# Fitting a nanobody to a DUF1905 protein

The surface this nanobody covers is a patch of strands and loops on a DUF1905 domain-containing protein from Actinomycetota. It combines hydrophobic side chains, a glycine-rich turn and several positive charges, with helices alongside. All structures and binding effects here are computed rather than measured, and could be mistaken.

Target sequence: MPKFRAKIEAARGGGAFVSIPDDVVKKLGGRGRIAVESSIDGVPYRGSIVSMGAGPCLGVLKAIRAQLGKDVGDSVTVTVERDDRPRTVDVPEDLAVALRKAKARAAFDALSFSHQREHVQWIEEAKRAETRARRVTQTVEGLT

Starting nanobody: EVQLVESGGGLVQAGGSLRLSCVASGITSDDYILAWYRQPPGNERDWVATIFEELAFSADSVKGRFTVSRDNAKNTLYLQMNSLEPEDTATYYCWDMDRDIWGQGTLVTVSS

The predicted pose of the binder on its target:
Amino acid sequence: MPKFRAKIEAARGGGAFVSIPDDVVKKLGGRGRIAVESSIDGVPYRGSIVSMGAGPCLGVLKAIRAQLGKDVGDSVTVTVERDDRPRTVDVPEDLAVALRKAKARAAFDALSFSHQREHVQWIEEAKRAETRARRVTQTVEGLT
Amino acid sequence: EVQLVESGGGLVQAGGSLRLSCVASGITSDDYILAWYRQPPGNERDWVATIFEELAFSADSVKGRFTVSRDNAKNTLYLQMNSLEPEDTATYYCWDMDRDIWGQGTLVTVSS
């Protein structure tokens, strides 16, 4: 697990980050966005290394800086490891109940992350309870 | 599915301002990476600005003049363009890095 010291830097458009050494990026592999499980001074953080503008960097969220009592200009110890776990979707209770009732939960879980999120977003975009219930029903019917 | 639609382009005098919008559908979290690119007439697309979580970066050519931001409640990416120059004339595109999806673009013309 790569471990290094870094200084918290300010991004010009906003936010704070640490730069990732090139040798660490090579060890992690991949292109563009690298999903990582990391720690910053021992505080766990699931984030992403993004190579834009300032080179490869990892965001140091405001909440993390507050927890550490640190800010831009301070040094931290960073660990990173590639996070290859599938991203998961929080299934709202009404959809979860309907899926279970129709014995379709396994079919929903077999969809890609993007498709699962598309269904949940469509349901959650409904402003009226009647429309939401209809969208839940239609989602479940498409899987049976 | 993710769809990106840009708007807010138009004709503006040098020194003027415009605000571009990119409405993203099918995105439900703030873990996406969205960027602005531009394609000047007869040229290749150039990176302008990227936003991810709390981080925002911009190209040196637009430094201090353009500000990228987003409104997660509206799934909308913004580009505030100030102190526009004729060299900023281009079609501006919104791009989703993870999905490699582009919008159709919005034309910005800056007259001298």

Residues are numbered sequentially along each chain, without antibody numbering. Each round changes the current lead, the best design so far.

## Round 1: F57L

Does F57L improve binding, or is it a liability?

Result: It improves predicted binding and becomes the current lead.

The binder's Phe57, in CDR2, lies against target Ala11, Phe17, Met52, Ala54 and Cys57. Leucine only grazes Ala11 and Cys57, but binder Ala35 and Trp95 now reach target Met52. Perhaps the smaller hydrophobic side chain lets its neighbours settle closer.

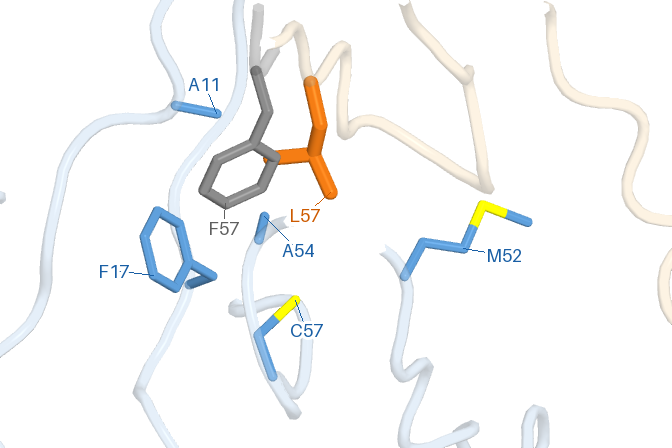
F57L beside target Ala11, Phe17, Met52 and Cys57, with the old side chain gray, the new one orange and target residues blue. Here and below, any dashes link polar atoms that lie close in one sampled model; the description keeps to bonds found in a majority of the models.

## Round 2: S29E + D98N

What's the likely effect of S29E + D98N?

Result: Likely a loss in binding, so the lead stays.

In CDR3, Asp98 forms a salt bridge with target Arg33, whereas neutral asparagine hydrogen-bonds to that residue's backbone. In CDR1, Glu29 merely brushes target Ser112. The pose shifts, undoing the new Met52 contacts. The lost charge pair is a plausible cause, though neither change is isolated.

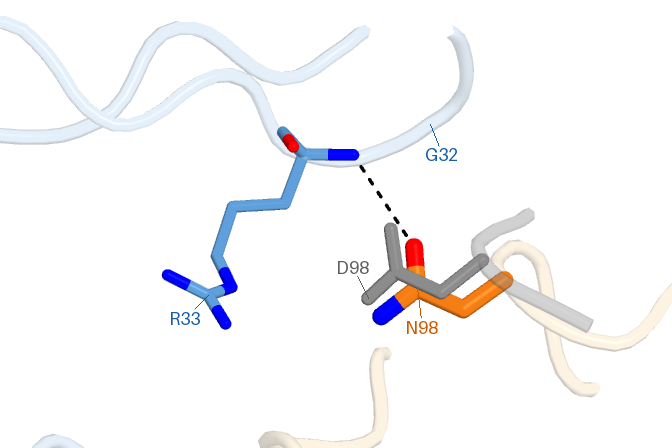
D98N beside target Gly32 and Arg33.

## Round 3: E53Q + R99M

Is the E53Q + R99M variant worth pursuing for binding?

Result: Yes, it is predicted to bind better, and both changes are carried forward.

CDR3's Arg99 has no stable partner, while methionine rests against target Ser114 and Arg117. CDR2's position 53 skims target Tyr45 and Leu61 before and after. Binder Ser25 also gains target Gln121 and Glu125. An uncharged side chain may sit more comfortably beside Arg117, but the credit belongs to the pair.

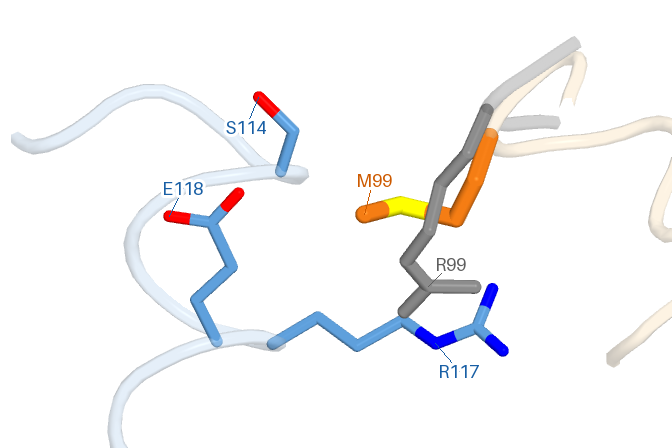
R99M near target Ser114, Arg117 and Glu118, with the old binder laid onto the new pose.

## Round 4: S29Y

Would dropping S29Y from the panel mean missing a better binder?

Result: No, predicted binding declines, and the lead is unchanged.

Ser29 makes no lasting contact. Tyrosine packs against target Phe113 and Arg117 and hydrogen-bonds to the latter. However, binder Ser25 loses Gln121 and Glu125, and binder Asp31 loses a backbone hydrogen bond to target Arg87. In this setting, the ring seems to cost more than it adds.

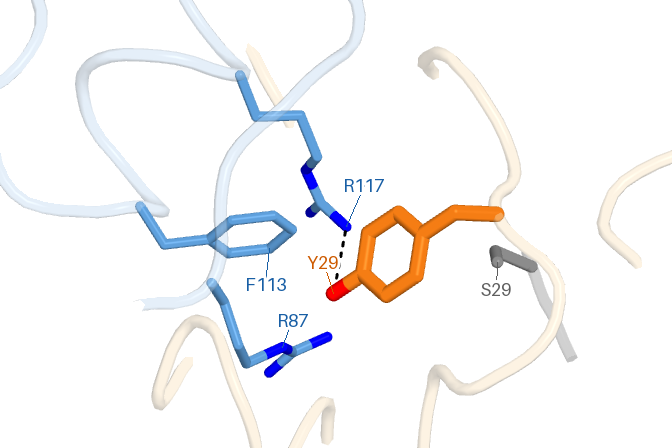
S29Y with target Arg87, Phe113 and Arg117.

## Round 5: T28I + S29Y + D31W

Does T28I + S29Y + D31W help binding, or hurt it?

Result: It helps in the prediction, and all three CDR1 changes join the lead.

Trp31 trades aspartate's salt bridges with target Arg33 and Arg87 for packing on Arg33, Gly47, Arg117 and Glu118, keeping the backbone hydrogen bond to Arg33. The pose shifts, and Tyr29 now meets target Glu118, His119 and Trp122, hydrogen-bonding to His119. Position 28 has no steady contact either way.

Binder Ile27 gains target Trp122 and Gln138, and binder Glu1 forms a backbone hydrogen bond with target Leu143. Since tyrosine alone was a predicted loss, its value appears to depend on its neighbours.

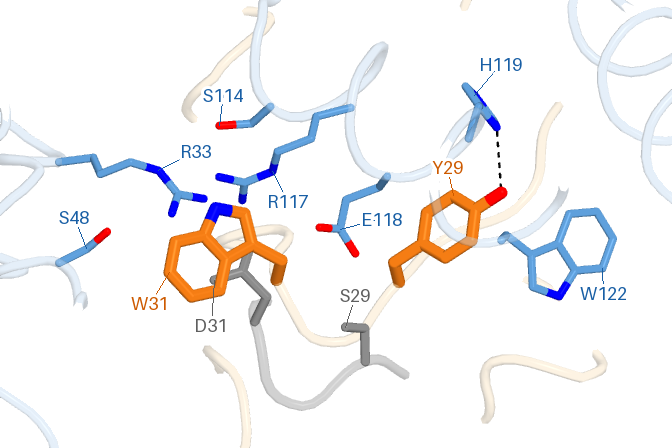
D31W and S29Y with target Arg33, Arg117, Glu118, His119 and Trp122.

## Round 6: Y32L + E54R

What's the likely effect of Y32L + E54R?

Result: Likely a large loss in binding, and the pair is discarded.

In the lead, CDR1's Tyr32 leans on target His115 and Glu118. CDR2's Glu54 lies against target Leu61 and Lys62, hydrogen-bonding to the lysine's backbone. The variant cannot be placed reliably. Arginine might be repelled by Lys62, and leucine might cover the helix less well.

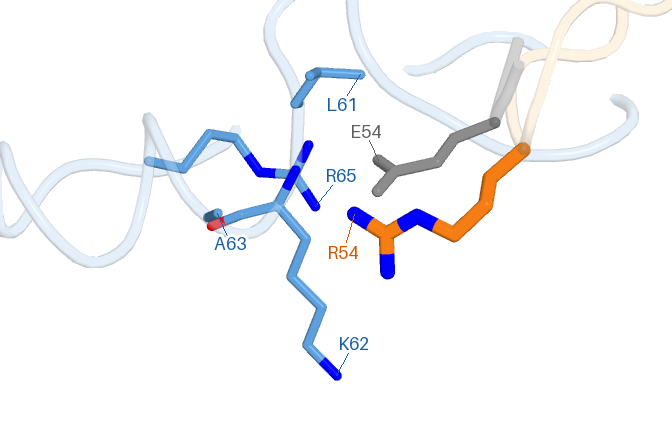
E54R near target Leu61, Lys62 and Arg65, with the variant laid onto the earlier design's pose.

## Round 7: E54K + D96G

Is E54K + D96G worth pursuing for binding?

Result: No, it is predicted to bind far worse, so the lead holds.

Again no dependable pose emerges. Lysine replaces the acid beside target Lys62, while glycine removes the CDR3 aspartate that hydrogen-bonds to target His115. Both positive replacements at 54 fare badly, which suggests repulsion, but each comes with a second change.

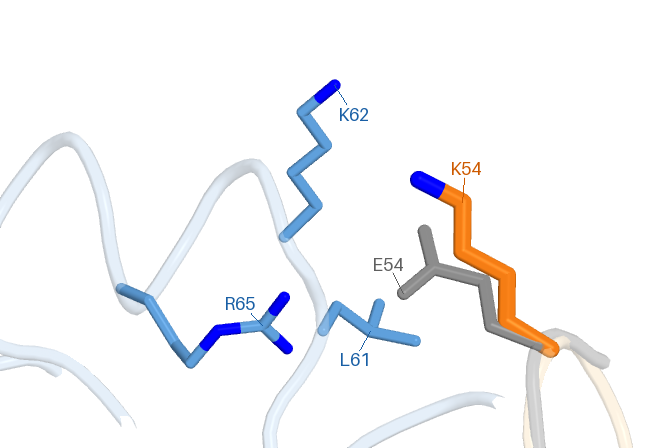
E54K near target Leu61, Lys62 and Arg65, with the variant laid onto the earlier design's pose.

## Round 8: L55D

Would skipping L55D mean missing a better binder?

Result: No, modelled binding falls sharply, and leucine stays.

CDR2's Leu55 sits against target Phe17. With aspartate there, the model finds no convincing arrangement. A charged group probably pays heavily for shedding water beside an aromatic ring that offers it no partner.

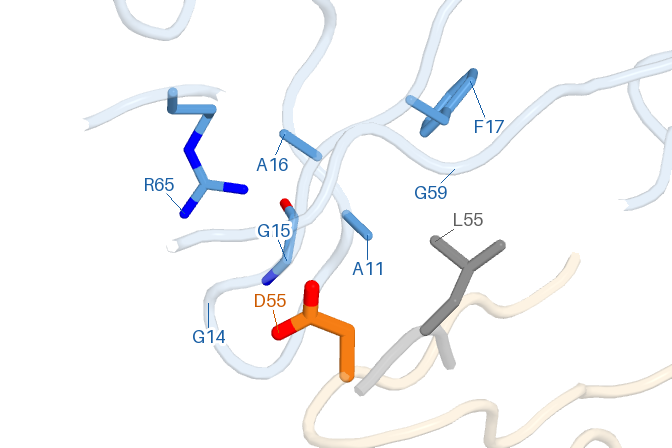
L55D among target Ala11, Gly15, Phe17 and Gly59.

## Round 9: Y29W + A56G + L57Y

Does Y29W + A56G + L57Y improve binding, or is it a liability?

Result: It's a severe predicted liability, and none of it is kept.

The variant has no trustworthy pose. In the lead, Tyr29 bonds to target His119, CDR2's Ala56 pairs its backbone with target Gly13 and Gly14, and Leu57 touches target Phe17. Larger rings could crowd their sites and glycine could loosen the loop, but these effects cannot be separated.

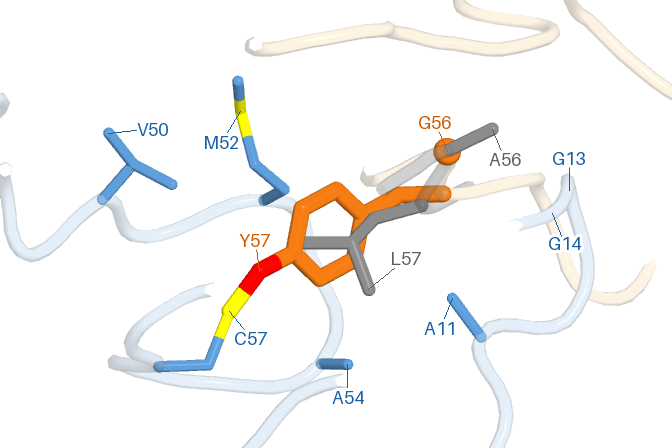
L57Y and A56G near target Ala11, Gly13, Gly14 and Met52.

## Round 10: Y29L + I33S + D98L

What's the likely effect of Y29L + I33S + D98L?

Result: Likely a steep drop in binding, leaving the lead in place.

The binder's Ile33, in CDR1, and Asp98 both pack against target Arg33. Serine offers less hydrophobic surface, Leu98 cannot form the salt bridge, and Leu29 cannot make tyrosine's hydrogen bond. With no reliable pose to inspect, any of these could be responsible.

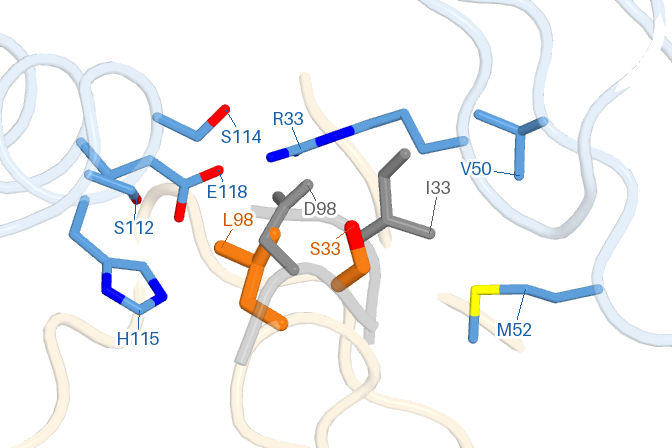
D98L and I33S near target Arg33, Val50, Met52 and His115.

## Round 11: W31D + A56T + M99R

Is the W31D + A56T + M99R variant worth pursuing?

Result: No, it is expected to bind worse and is set aside.

Asp31 swaps tryptophan's broad packing for salt bridges with target Arg87 and Arg117. Arg99 pairs with target Glu118, giving up methionine's contacts with Leu111, Ser112 and His115. Thr56 still hydrogen-bonds to the target's glycine turn. Binder Glu1 and Ile27 lose their partners. The added salt bridges apparently fail to repay the lost packing.

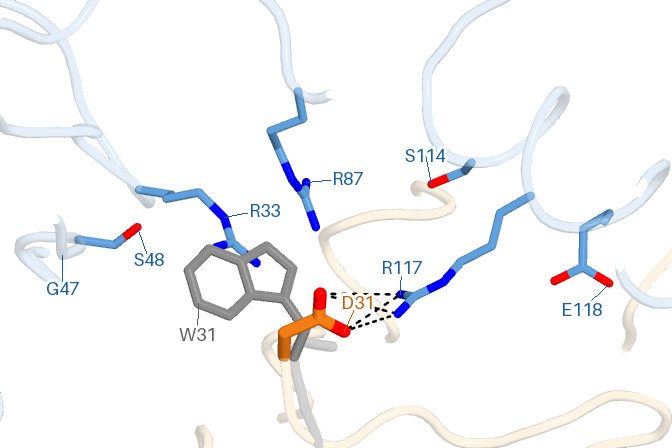
W31D with target Arg33, Gly47, Arg87, Arg117 and Glu118.

## Round 12: D98G

Would leaving out D98G mean missing a better binder?

Result: No, predicted binding declines steeply, so aspartate stays.

Glycine loses both the packing and the salt bridge with target Arg33, and the distant contacts of binder Glu1 and Ile27 go too. This single change suggests that Asp98 anchors the binder, consistent with the asparagine and leucine variants.

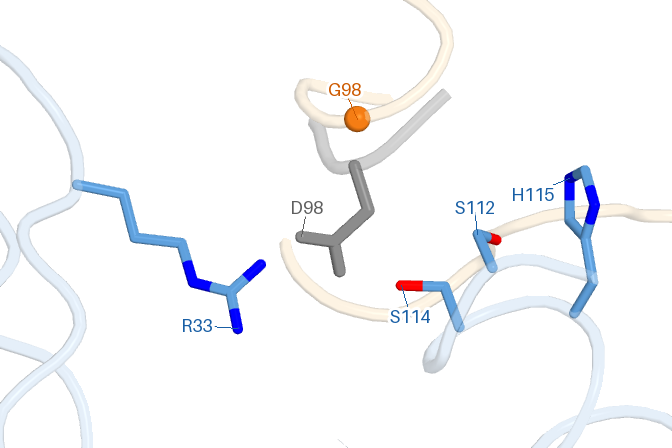
D98G near target Arg33, Ser114 and His115.

## Round 13: Y32G

Does Y32G strengthen binding, or weaken it?

Result: It greatly weakens predicted binding and is not adopted.

Tyrosine's ring covers target His115 and Glu118, while glycine holds on to nothing. Binder Glu1 and Ile27 again lose their contacts. The ring may brace CDR1 against the helix, and glycine's flexibility could add to the cost.

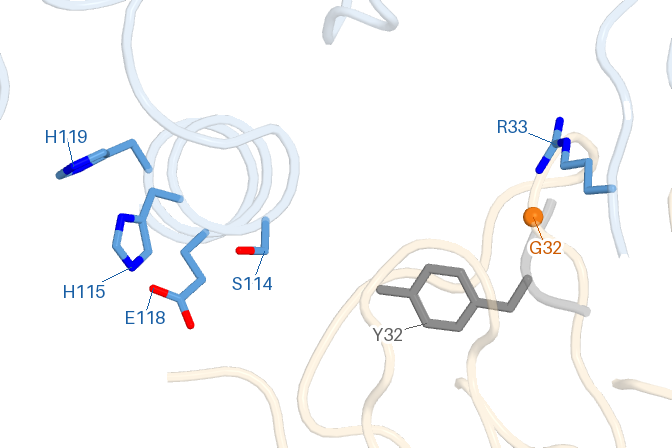
Y32G near target His115, Glu118 and His119.

## Round 14: A56D

What's the likely effect of A56D?

Result: Likely a major loss in binding, so alanine remains.

Aspartate touches target Arg12 without forming a salt bridge, and the backbone hydrogen bonds to target Gly13 and Gly14 disappear. Binder Glu1, Ile27 and Trp31 also lose contacts. Since threonine retained hydrogen bonds to this turn, charge may matter more here than size.

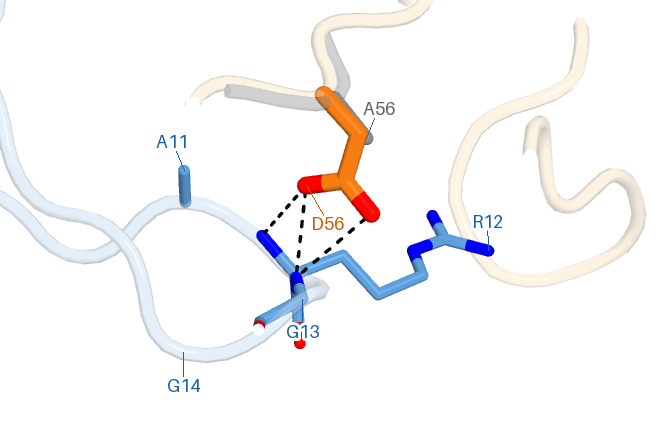
A56D beside target Arg12, Gly13 and Gly14.

## Round 15: W31R + Y32T + M99F

Is W31R + Y32T + M99F worth pursuing for binding?

Result: No, its computed binding is far worse, and the lead stands.

Arg31 keeps only the backbone hydrogen bond to target Arg33, losing tryptophan's packing and bringing positive charge toward the target's arginines. Neither Thr32 nor Phe99 finds a steady partner, and Tyr29 slips off target Trp122. Together, the changes seem to release much of the grip on the helices.

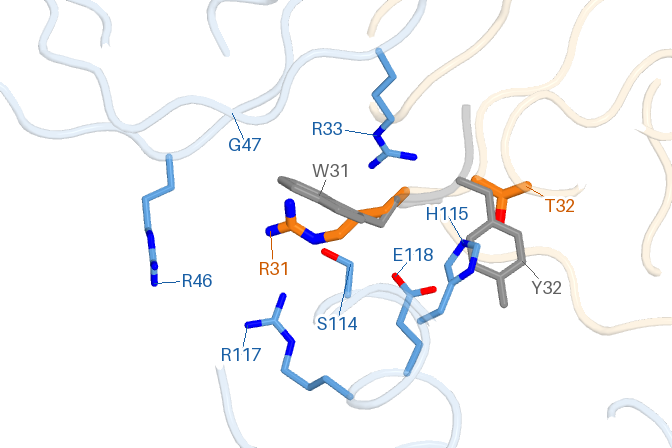
W31R and Y32T near target Arg33, His115, Arg117 and Glu118.

## What this target wants

The best design overall comes from round 5 and carries T28I + S29Y + D31W + E53Q + F57L + R99M. It is predicted to bind far better than the start, with a confidently modelled interface.

Final nanobody: EVQLVESGGGLVQAGGSLRLSCVASGIIYDWYILAWYRQPPGNERDWVATIFQELALSADSVKGRFTVSRDNAKNTLYLQMNSLEPEDTATYYCWDMDMDIWGQGTLVTVSS

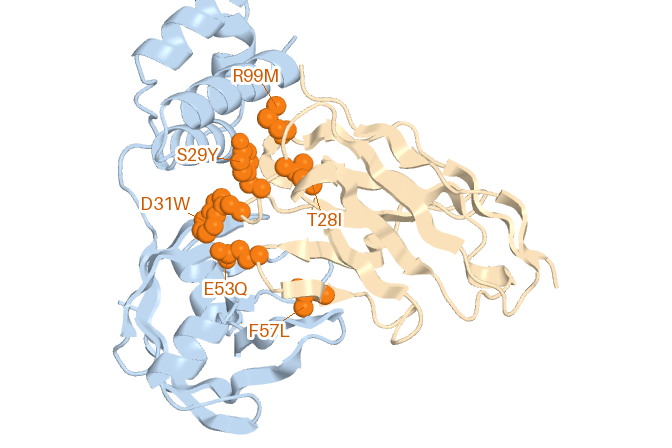
The final complex, with the target pale blue, the binder pale orange and side chains that differ from the start as orange spheres.

On the strands and loops, the predictions favor leucines at binder positions 55 and 57 against target Phe17, and a small, uncharged residue at 56 whose backbone pairs with the glycine turn. They favor Asp98 opposite target Arg33 and, less certainly, Glu54 beside target Lys62.

Toward the helices, they favor broad packing from binder Tyr29, Trp31, Tyr32 and Met99, spanning target Leu111 to Trp122. Tyr32 has support from a single change, while the others are favored only in combination.

The predictions argue against aspartate at binder 55 or 56, glycine at 32 or 98, and probably positive charge at 31 or 54. They also caution against trading packing for salt bridges, however inviting the target's arginines look.